# A nanobody against the helical face of a STAS domain

## The target surface

The surface covered by the binder lay mainly on two helical stretches of a STAS domain-containing protein from Alphaproteobacteria. The binder was a nanobody (VHH), a single antibody domain with three variable loops, CDR1, CDR2 and CDR3.

Target sequence: MGMKSDMAATVSLPPVLDITAAAPLAADLMAARGKDVSVDGSKVEKIGAQCIQVLLSAVATWVNDGMEFELARPSPVLVERLGIAGLEPANFSARNA

Starting nanobody: QLQLVETGGGLVKPGGSLRLSCVVSGFTVNDYALAWVRQAPGKELEWVSSIIALFGFTYYEDSVKGRFTISTDNAKNTLYLQMSSLKPEDTAVYYCARHEPSVGGLGYWGQGTQVTVSS

In silico complex, binder last:
């Protein structure tokens, strides 16, 4: 059924997610590939389109892998910036029930 | 065992072009986030471009956008930087590196290749 708690990983988003953070963020996520992942968005103060694209591509990767992906504790700024892009935190969830 | 080797640098006149190559052994270029960085004499290291081939994304520092193109060739396990419209301020040693979460930055650096843009 699920392999949730035994292989879970956590990735904490840094406060500033501009273009220079996109590749490091992708590297962090790719290192957690093969595990369920919880991405903690609580500290985000700034996020650009490039990092939003990385997060969307990571969700798609986890969906394709059959693993769980969650955007946890999104800061108010993160929610606002996603909304400007026509997105909401639920768009960054992949659950296998 | 991991090795990155940069080649393709040289002397070129302003407005000219060069293609840098980074031949990788010990890992597959398309499985990692890779970068080009440069260091001009007496200056700090400057990030130039990154590629996340798995996701199909490329990123460029503002001063090179539209002039430089980063790419990979997985069959040759090689990372490229195609540089066009070169300017004297592009003069630097260029390094390829892998984004490495365990060290919070870039790891597995090449030895660099010199690019000199001069009249």
């Amino acid at each position: 059924m699920g392999m949730k708690s035994d292989m879970a990983a956590t990735v904490s988003l840094p406060p500033v997610l501009d273009i220079t953070a996109a590749a490091p963020l992708a590297a962090d996520l790719m290192a957690a590939r093969g595990k369920d992942v919880s991405v903690d968005g609580s500290k985000v103060e700034k996020i650009g389109a490039q990092c939003i694209q990385v997060l969307l591509s990571a969700v798609a990767t986890w969906v394709n892998d059959g693993m769980e992906f969650e955007l946890a504790r999104p800061s108010p700024v993160l929610v606002e910036r996603l909304g400007i892009a026509g997105l909401e935190p639920a768009n960054f969830s992949a659950r296998n029930a | 065992q991991l090795q990155l080797v940069e080649t393709g640098g040289g002397l070129v006149k302003p407005g000219g072009s060069l293609r840098l190559s980074c031949v990788v052994s010990g890992f597959t270029v398309n499985d990692y986030a890779l970068a080009w960085v440069r260091q001009a004499p007496g200056k700090e290291l400057e990030w130039v471009s990154s590629i996340i081939a798995l996701f199909g994304f490329t990123y460029y520092e503002d001063s090179v956008k539209g002039r430089f193109t980063i790419s990979t060739d997985n069959a040759k396990n090689t990372l490229y930087l195609q540089m066009s419209s070169l300017k004297p301020e592009d003069t630097a040693v260029y390094y390829c590196a892998r984004h490495e979460p365990s060290v919070g930055g870039l790891g597995y650096w090449g030895q660099g290749t010199q690019v000199t843009v001069s009249s």

Residues are numbered sequentially along each chain, not by an antibody scheme. On the target, one stretch contributed I19, A22, A23, P24, L25, A26, A27, D28 and M30, with R33 in the following loop. The other contributed Q50, Q53, V54, S57, A58 and T61.

All structures were predicted, and every effect came from comparing computed interfaces rather than from measurement. Each candidate was made from the reference, meaning the best design up to that point, and compared with it. The first reference was the starting nanobody, which could not be placed on the target with confidence.

## The CDR2 loop

The first candidate carried F57N in CDR2 and ranked lower than the start. The change replaced an aromatic ring with a small polar amide. Neither design had a reliable placement on the target, so contacts could not explain the difference.

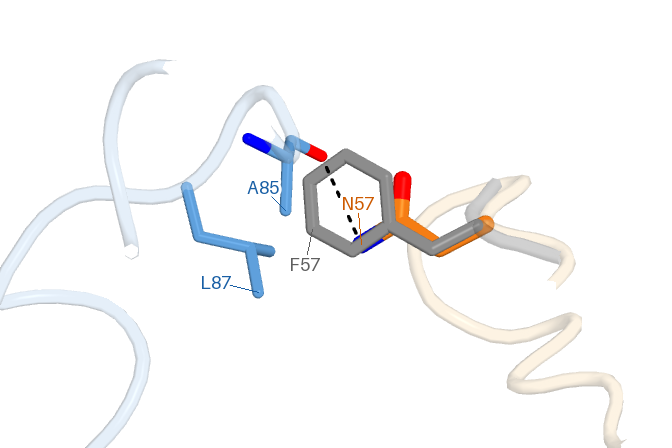
F57N near target A85 and L87, with the old binder laid onto the new pose, the old side chain in gray, the new one in orange and target residues in blue. Only one of the repeated predictions is pictured each time, with dashes for its possible hydrogen bonds; a bond that most other predictions lack is treated as absent in the text.

F55Y/P101E was disfavored by the calculation. It added a hydroxyl to a CDR2 ring and exchanged a rigid CDR3 proline for a flexible, acidic residue. The placement remained uncertain, and the loss could not be assigned to either change.

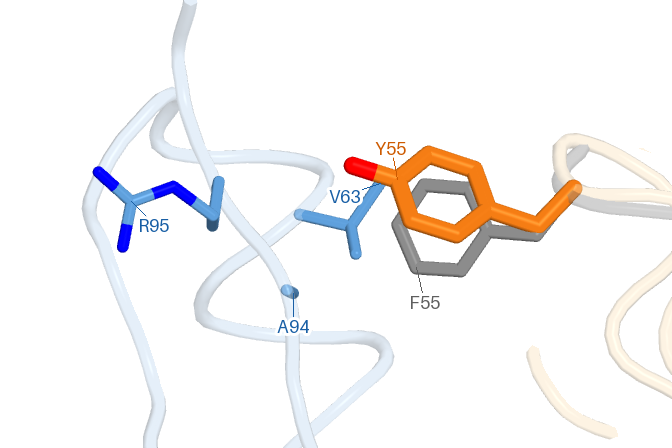
F55Y with target V63, A94 and R95, the old binder laid onto the new pose.

F57L gave a predicted gain and became the reference. The nanobody now had a well-defined position, in which L57 lay against target Q53 and V54. Leucine kept the hydrophobic character that asparagine had lacked, in a smaller and more pliable form than phenylalanine. It probably fitted better against the valine and the nonpolar stem of the glutamine.

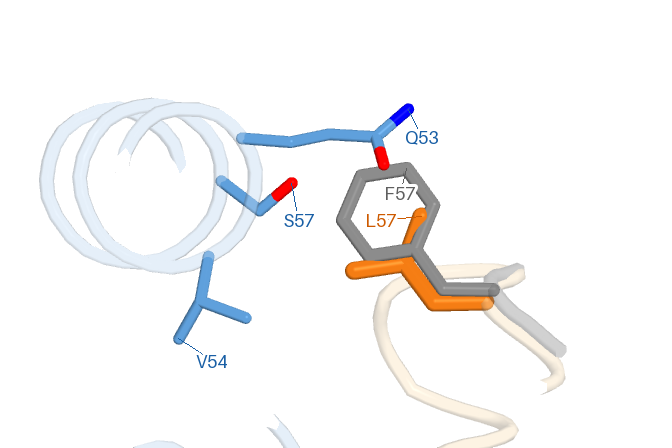
F57L beside target Q53, V54 and S57.

F55H/Y59L ranked far lower than this reference. Before the changes, binder F55 had rested on target A26, V54, S57 and A58, and binder Y59 on target I19, A22 and Q50, so each ring bridged the two helical stretches. With a more polar ring at 55 and a shorter aliphatic chain at 59, the nanobody no longer settled reliably on the target. Weakening either bridge could have been responsible.

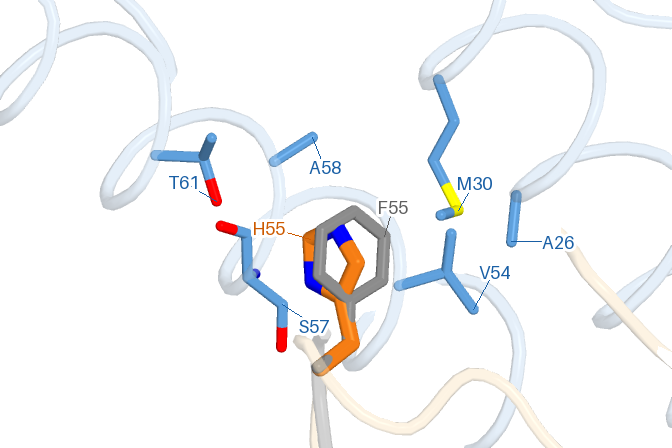
F55H laid onto the earlier pose, among target A26, M30, V54, S57, A58 and T61.

For F55S/L57H, the predicted effect was strongly negative. Binder F55 and L57 had together covered a patch running from target A26 to Q53, and both had touched V54. Serine and histidine left no dependable placement. Polar groups pay a price for leaving water, and this largely nonpolar patch probably offered little in return, although the two changes were not separated.

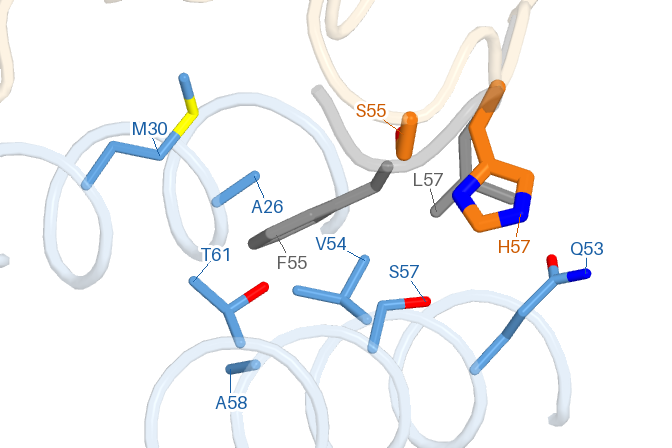
F55S/L57H laid onto the earlier pose, facing target A26, Q53, V54, S57 and A58.

## The surface around target A23

S50K, at the start of CDR2, produced a large predicted loss. The serine had only grazed target A23, and with lysine the position of the nanobody became uncertain. A light contact need not mean spare room: a long, charged chain here probably had neither space nor an acidic partner.

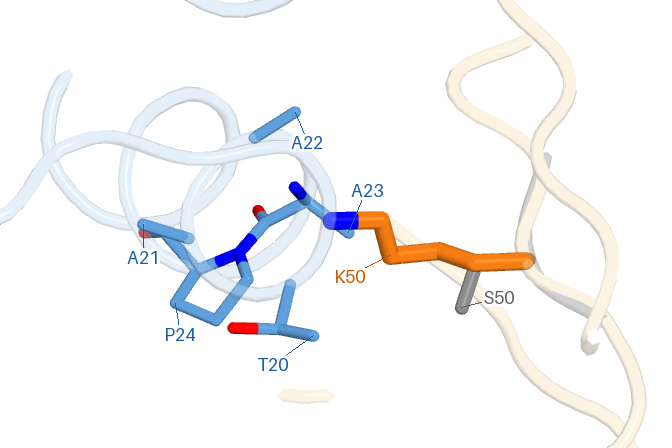
S50K laid onto the earlier pose, next to target T20, A21, A22, A23 and P24.

A33V/H99R, which changed CDR1 and CDR3 together, was computed to be unfavorable. Binder A33 had sat against target A27, and binder H99 against target A23 and P24, but the candidate could not be placed with confidence. Valine added branching, and arginine added length and charge. Either might have disturbed the close approach to the helix.

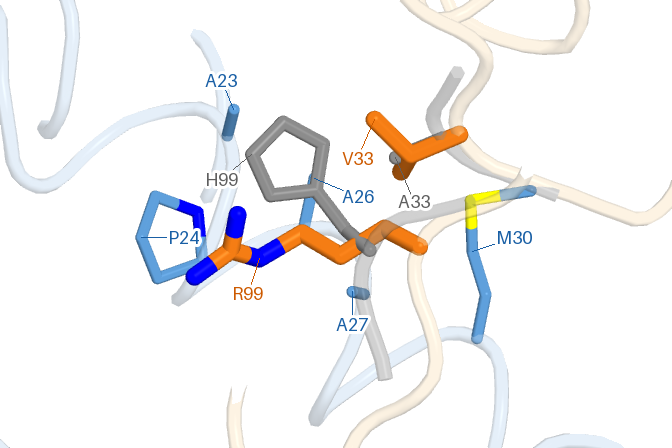
A33V/H99R opposite target A23, P24, A26, A27 and M30.

The calculation strongly disfavored S50L. The light touch of serine on target A23 again gave way to an unreliable placement. Because uncharged leucine fared much as lysine had, size was the likelier common cause, though the loss of the serine hydroxyl could also have mattered.

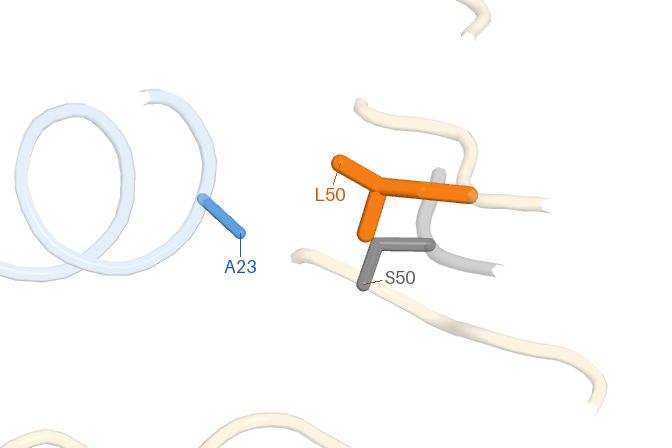
S50L beside target A23.

## The C-terminal side of CDR2

T58S ranked higher and joined F57L in the reference. Neither threonine nor serine made a lasting contact with the target, so contacts did not explain the gain. The change removed a methyl group between binder L57 and Y59, and may have subtly altered how those neighbors were presented.

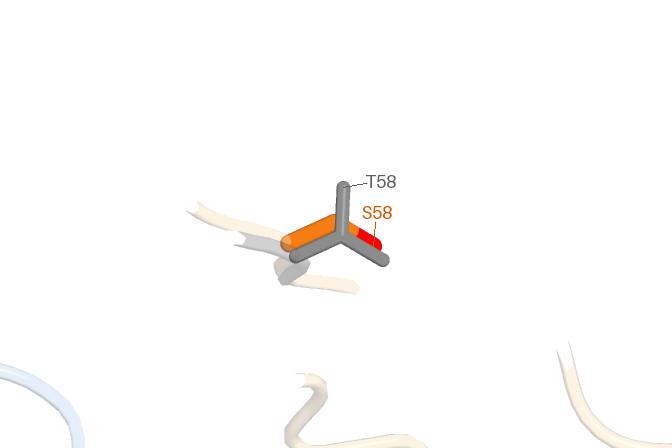
T58S, with no target residue close enough to be drawn.

Y59A had a strongly negative predicted effect. In the reference, the tyrosine lay against target I19, A22 and Q50 and formed a hydrogen bond to the backbone of Q50. Alanine removed both ring and hydroxyl, and no reliable placement remained. This single change pointed to Y59 as an anchor, plausibly because tyrosine could cover nonpolar surface while reaching a polar backbone group.

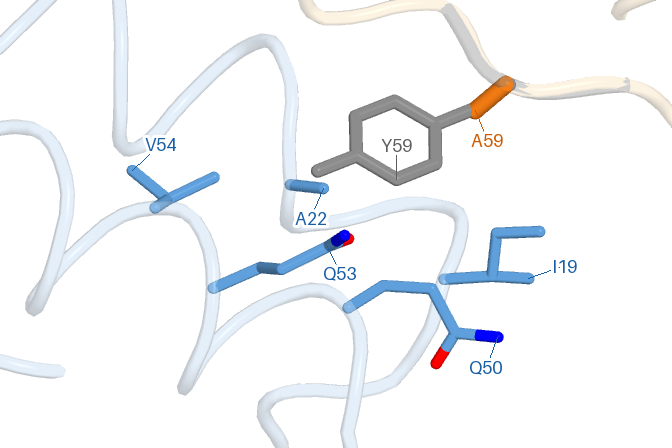
Y59A laid onto the earlier pose, with target I19, A22, Q50, Q53 and V54.

## CDR1 and CDR3 along target A23 to M30

N30E/P101G produced a large predicted gain, and both changes were carried forward. In CDR1, N30 had made no consistent contact, whereas E30 brushed target M30. In CDR3, P101 had pressed against target A27 and D28, whereas G101 only skimmed P24, A27 and D28.

New contacts also appeared at unchanged residues. Binder A33 now met target A23, and binder S102 hydrogen-bonded to target D28 through both its backbone and its side chain. One reasonable inference was that glycine, small and flexible, let CDR3 settle where S102 could reach the carboxylate. Neither change was tested alone, however, so the gain belonged to the pair.

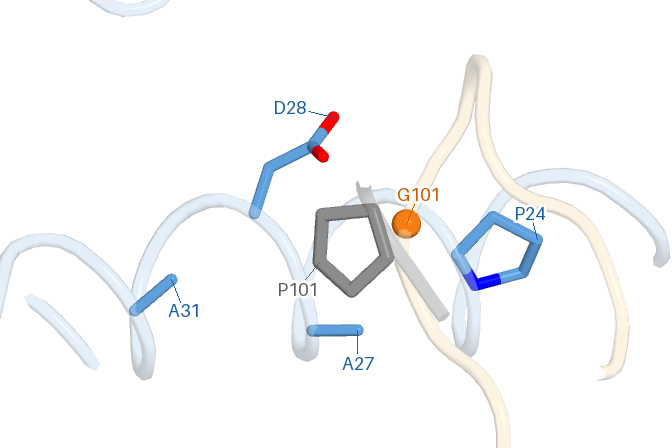
P101G with target P24, A27, D28 and A31.

With A33I, the design ranked far lower than the new reference. Alanine had contacted target A23, while isoleucine reached A23, A26, A27 and M30. Elsewhere, binder I52 lost its contact with target A23, and binder F55 lost target A26 and met M30 instead. The larger side chain appeared to act as a wedge, enlarging its own footprint at the expense of the fit of CDR2.

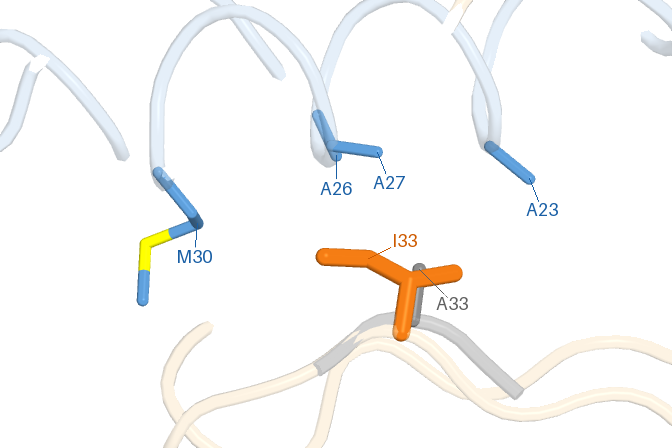
A33I facing target A23, A26, A27 and M30.

E30L left the ranking essentially unchanged, and the reference kept E30. Leucine brushed target M30 just as glutamate had. Since an acidic and a hydrophobic side chain served about equally, the earlier gain from N30E/P101G probably did not depend on a negative charge at binder position 30.

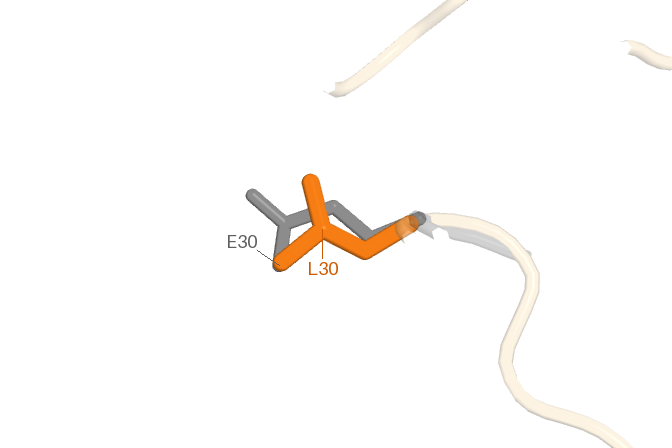
E30L, with no target residue near enough to be shown.

G101I was computed to be strongly unfavorable. Glycine had lain lightly over target P24, A27 and D28, and with isoleucine the complex lost its defined arrangement. Proline had been compatible with a defined complex, so glycine was not the only possibility here. A projecting, branched side chain, however, probably crowded the helix or distorted the loop.

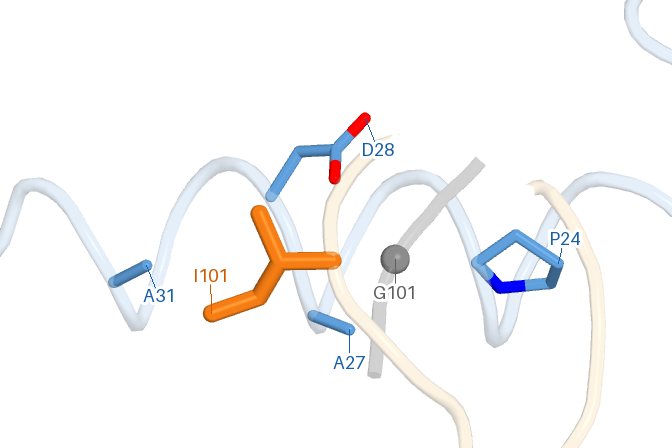
G101I next to target P24, A27, D28 and A31.

## CDR2 and CDR3 across the two helical stretches

F55V brought a large predicted loss. The phenylalanine had spanned target A26, S57 and A58, and the valine candidate had no trustworthy placement. Hydrophobic character alone was therefore not enough. The small side chains of these target residues probably left a shallow hollow that a broad ring could fill and a short valine could not.

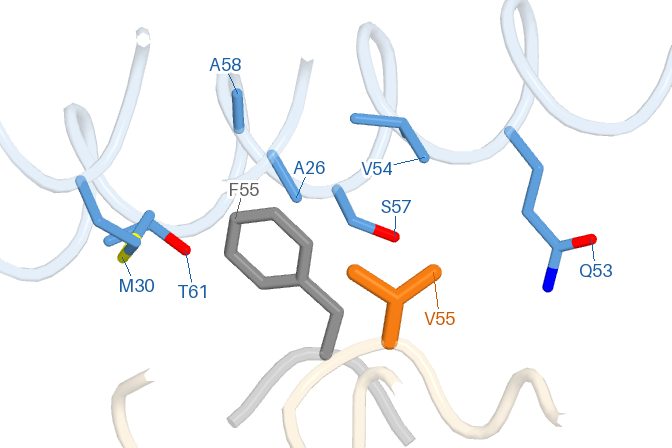
F55V among target A26, M30, V54, S57 and A58.

E100D, in CDR3, ranked lower. Both glutamate and aspartate made only a glancing contact with target A27, so the contacts offered no explanation. The charge was preserved, which left side-chain length or an influence on loop shape as possible causes.

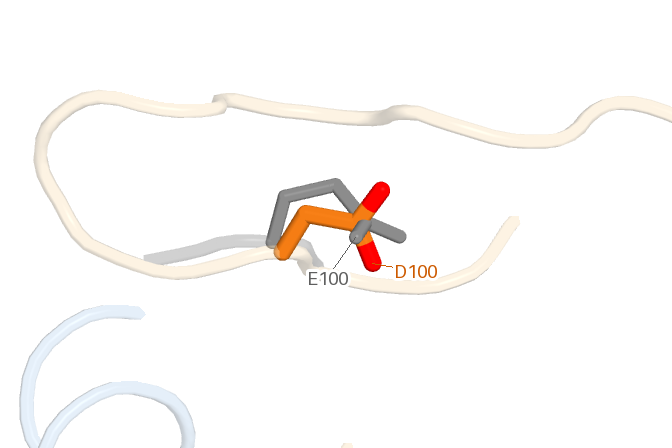
E100D, with no target residue within drawing distance.

The predicted effect of S102N was about neutral, and serine stayed in the reference. Asparagine kept the hydrogen bond from its backbone to target D28, lost the one from the side chain, and gained a contact with target P14. The loss and the gain may have offset each other, while the backbone interaction was available to either residue.

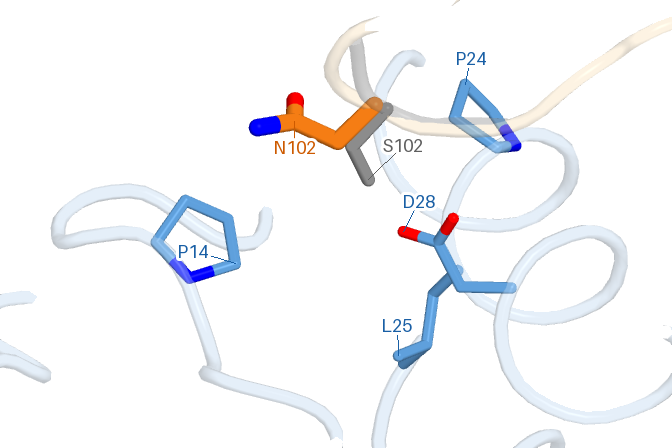
S102N with target P14, P24, L25 and D28.

G101L was strongly disfavored by the calculation. The faint contacts of glycine with target P24, A27 and D28 gave way to an uncertain placement. Leucine branches farther from the backbone than isoleucine, yet fared similarly. That suggested a problem of bulk or lost flexibility rather than the position of the branch.

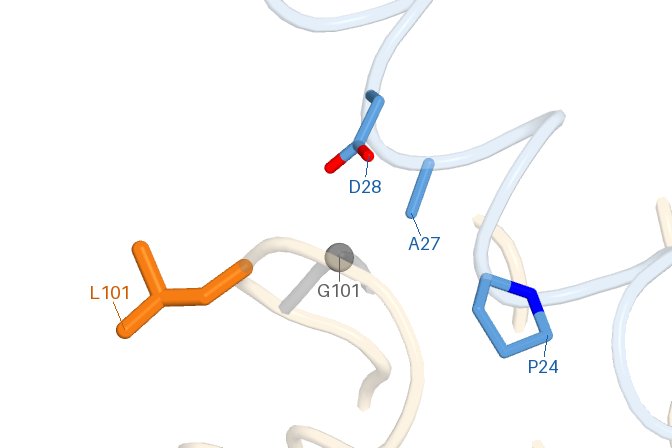
G101L opposite target P24, A27 and D28.

L57V had a negative predicted effect. Leucine had reached both target Q53 and V54, whereas valine kept only Q53, and binder Y59 also lost its hydrogen bond to the backbone of target Q50. Valine was apparently too short. Taken with phenylalanine and asparagine, it suggested that position 57 suited a nonpolar side chain of intermediate size.

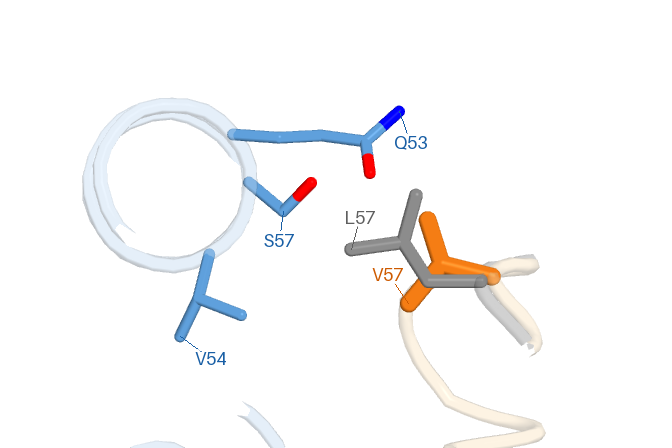
L57V beside target Q53, V54 and S57.

## The whole interface

The best design overall was N30E/F57L/T58S/P101G. It ranked far higher than the start, and its interface was predicted with confidence.

Final nanobody: QLQLVETGGGLVKPGGSLRLSCVVSGFTVEDYALAWVRQAPGKELEWVSSIIALFGLSYYEDSVKGRFTISTDNAKNTLYLQMSSLKPEDTAVYYCARHEGSVGGLGYWGQGTQVTVSS

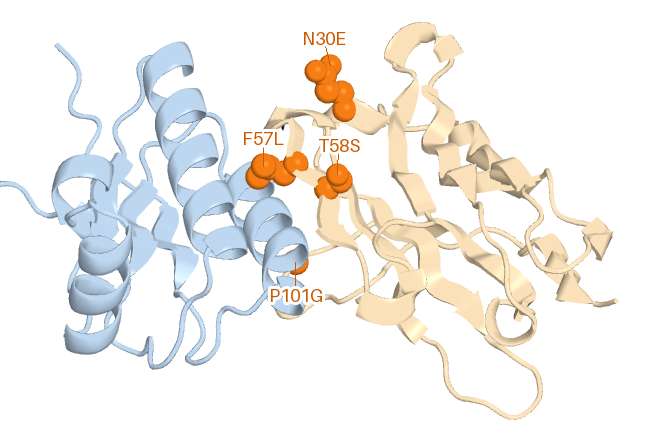
The final complex, with the target in pale blue, the binder in pale orange and the side chains that differ from the start as orange spheres.

## What this target wants from a binder

The predictions favored a hydrophobic CDR2 spread across both helical stretches. Binder position 55 called for a broad nonpolar ring over target A26, S57 and A58, and position 57 for the reach of leucine to target Q53 and V54. Position 59 did best as a tyrosine, covering target I19, A22 and Q50 and hydrogen-bonding to the Q50 backbone. Binder I52, against target A23 and A26, and binder L54, against target M30, completed the patch, although neither was varied.

Along the alanine-rich stretch, the calculation favored small binder residues: alanine at 33, serine at 50 and glycine at 101. In that arrangement, binder H99 rested on target A23 and P24, and the backbone of binder position 102, as either serine or asparagine, hydrogen-bonded to target D28. Binder position 30 accepted glutamate or leucine. Serine was preferred to threonine at 58, and glutamate to aspartate at 100, for reasons the contacts did not reveal.

The predictions argued against shortening the side chains of F55, L57 and Y59 or making them more polar, and against adding bulk at 33, 50 or 101. They favored large hydrophobic side chains where the binder reached across the helices, and small residues where it passed close to the target surface.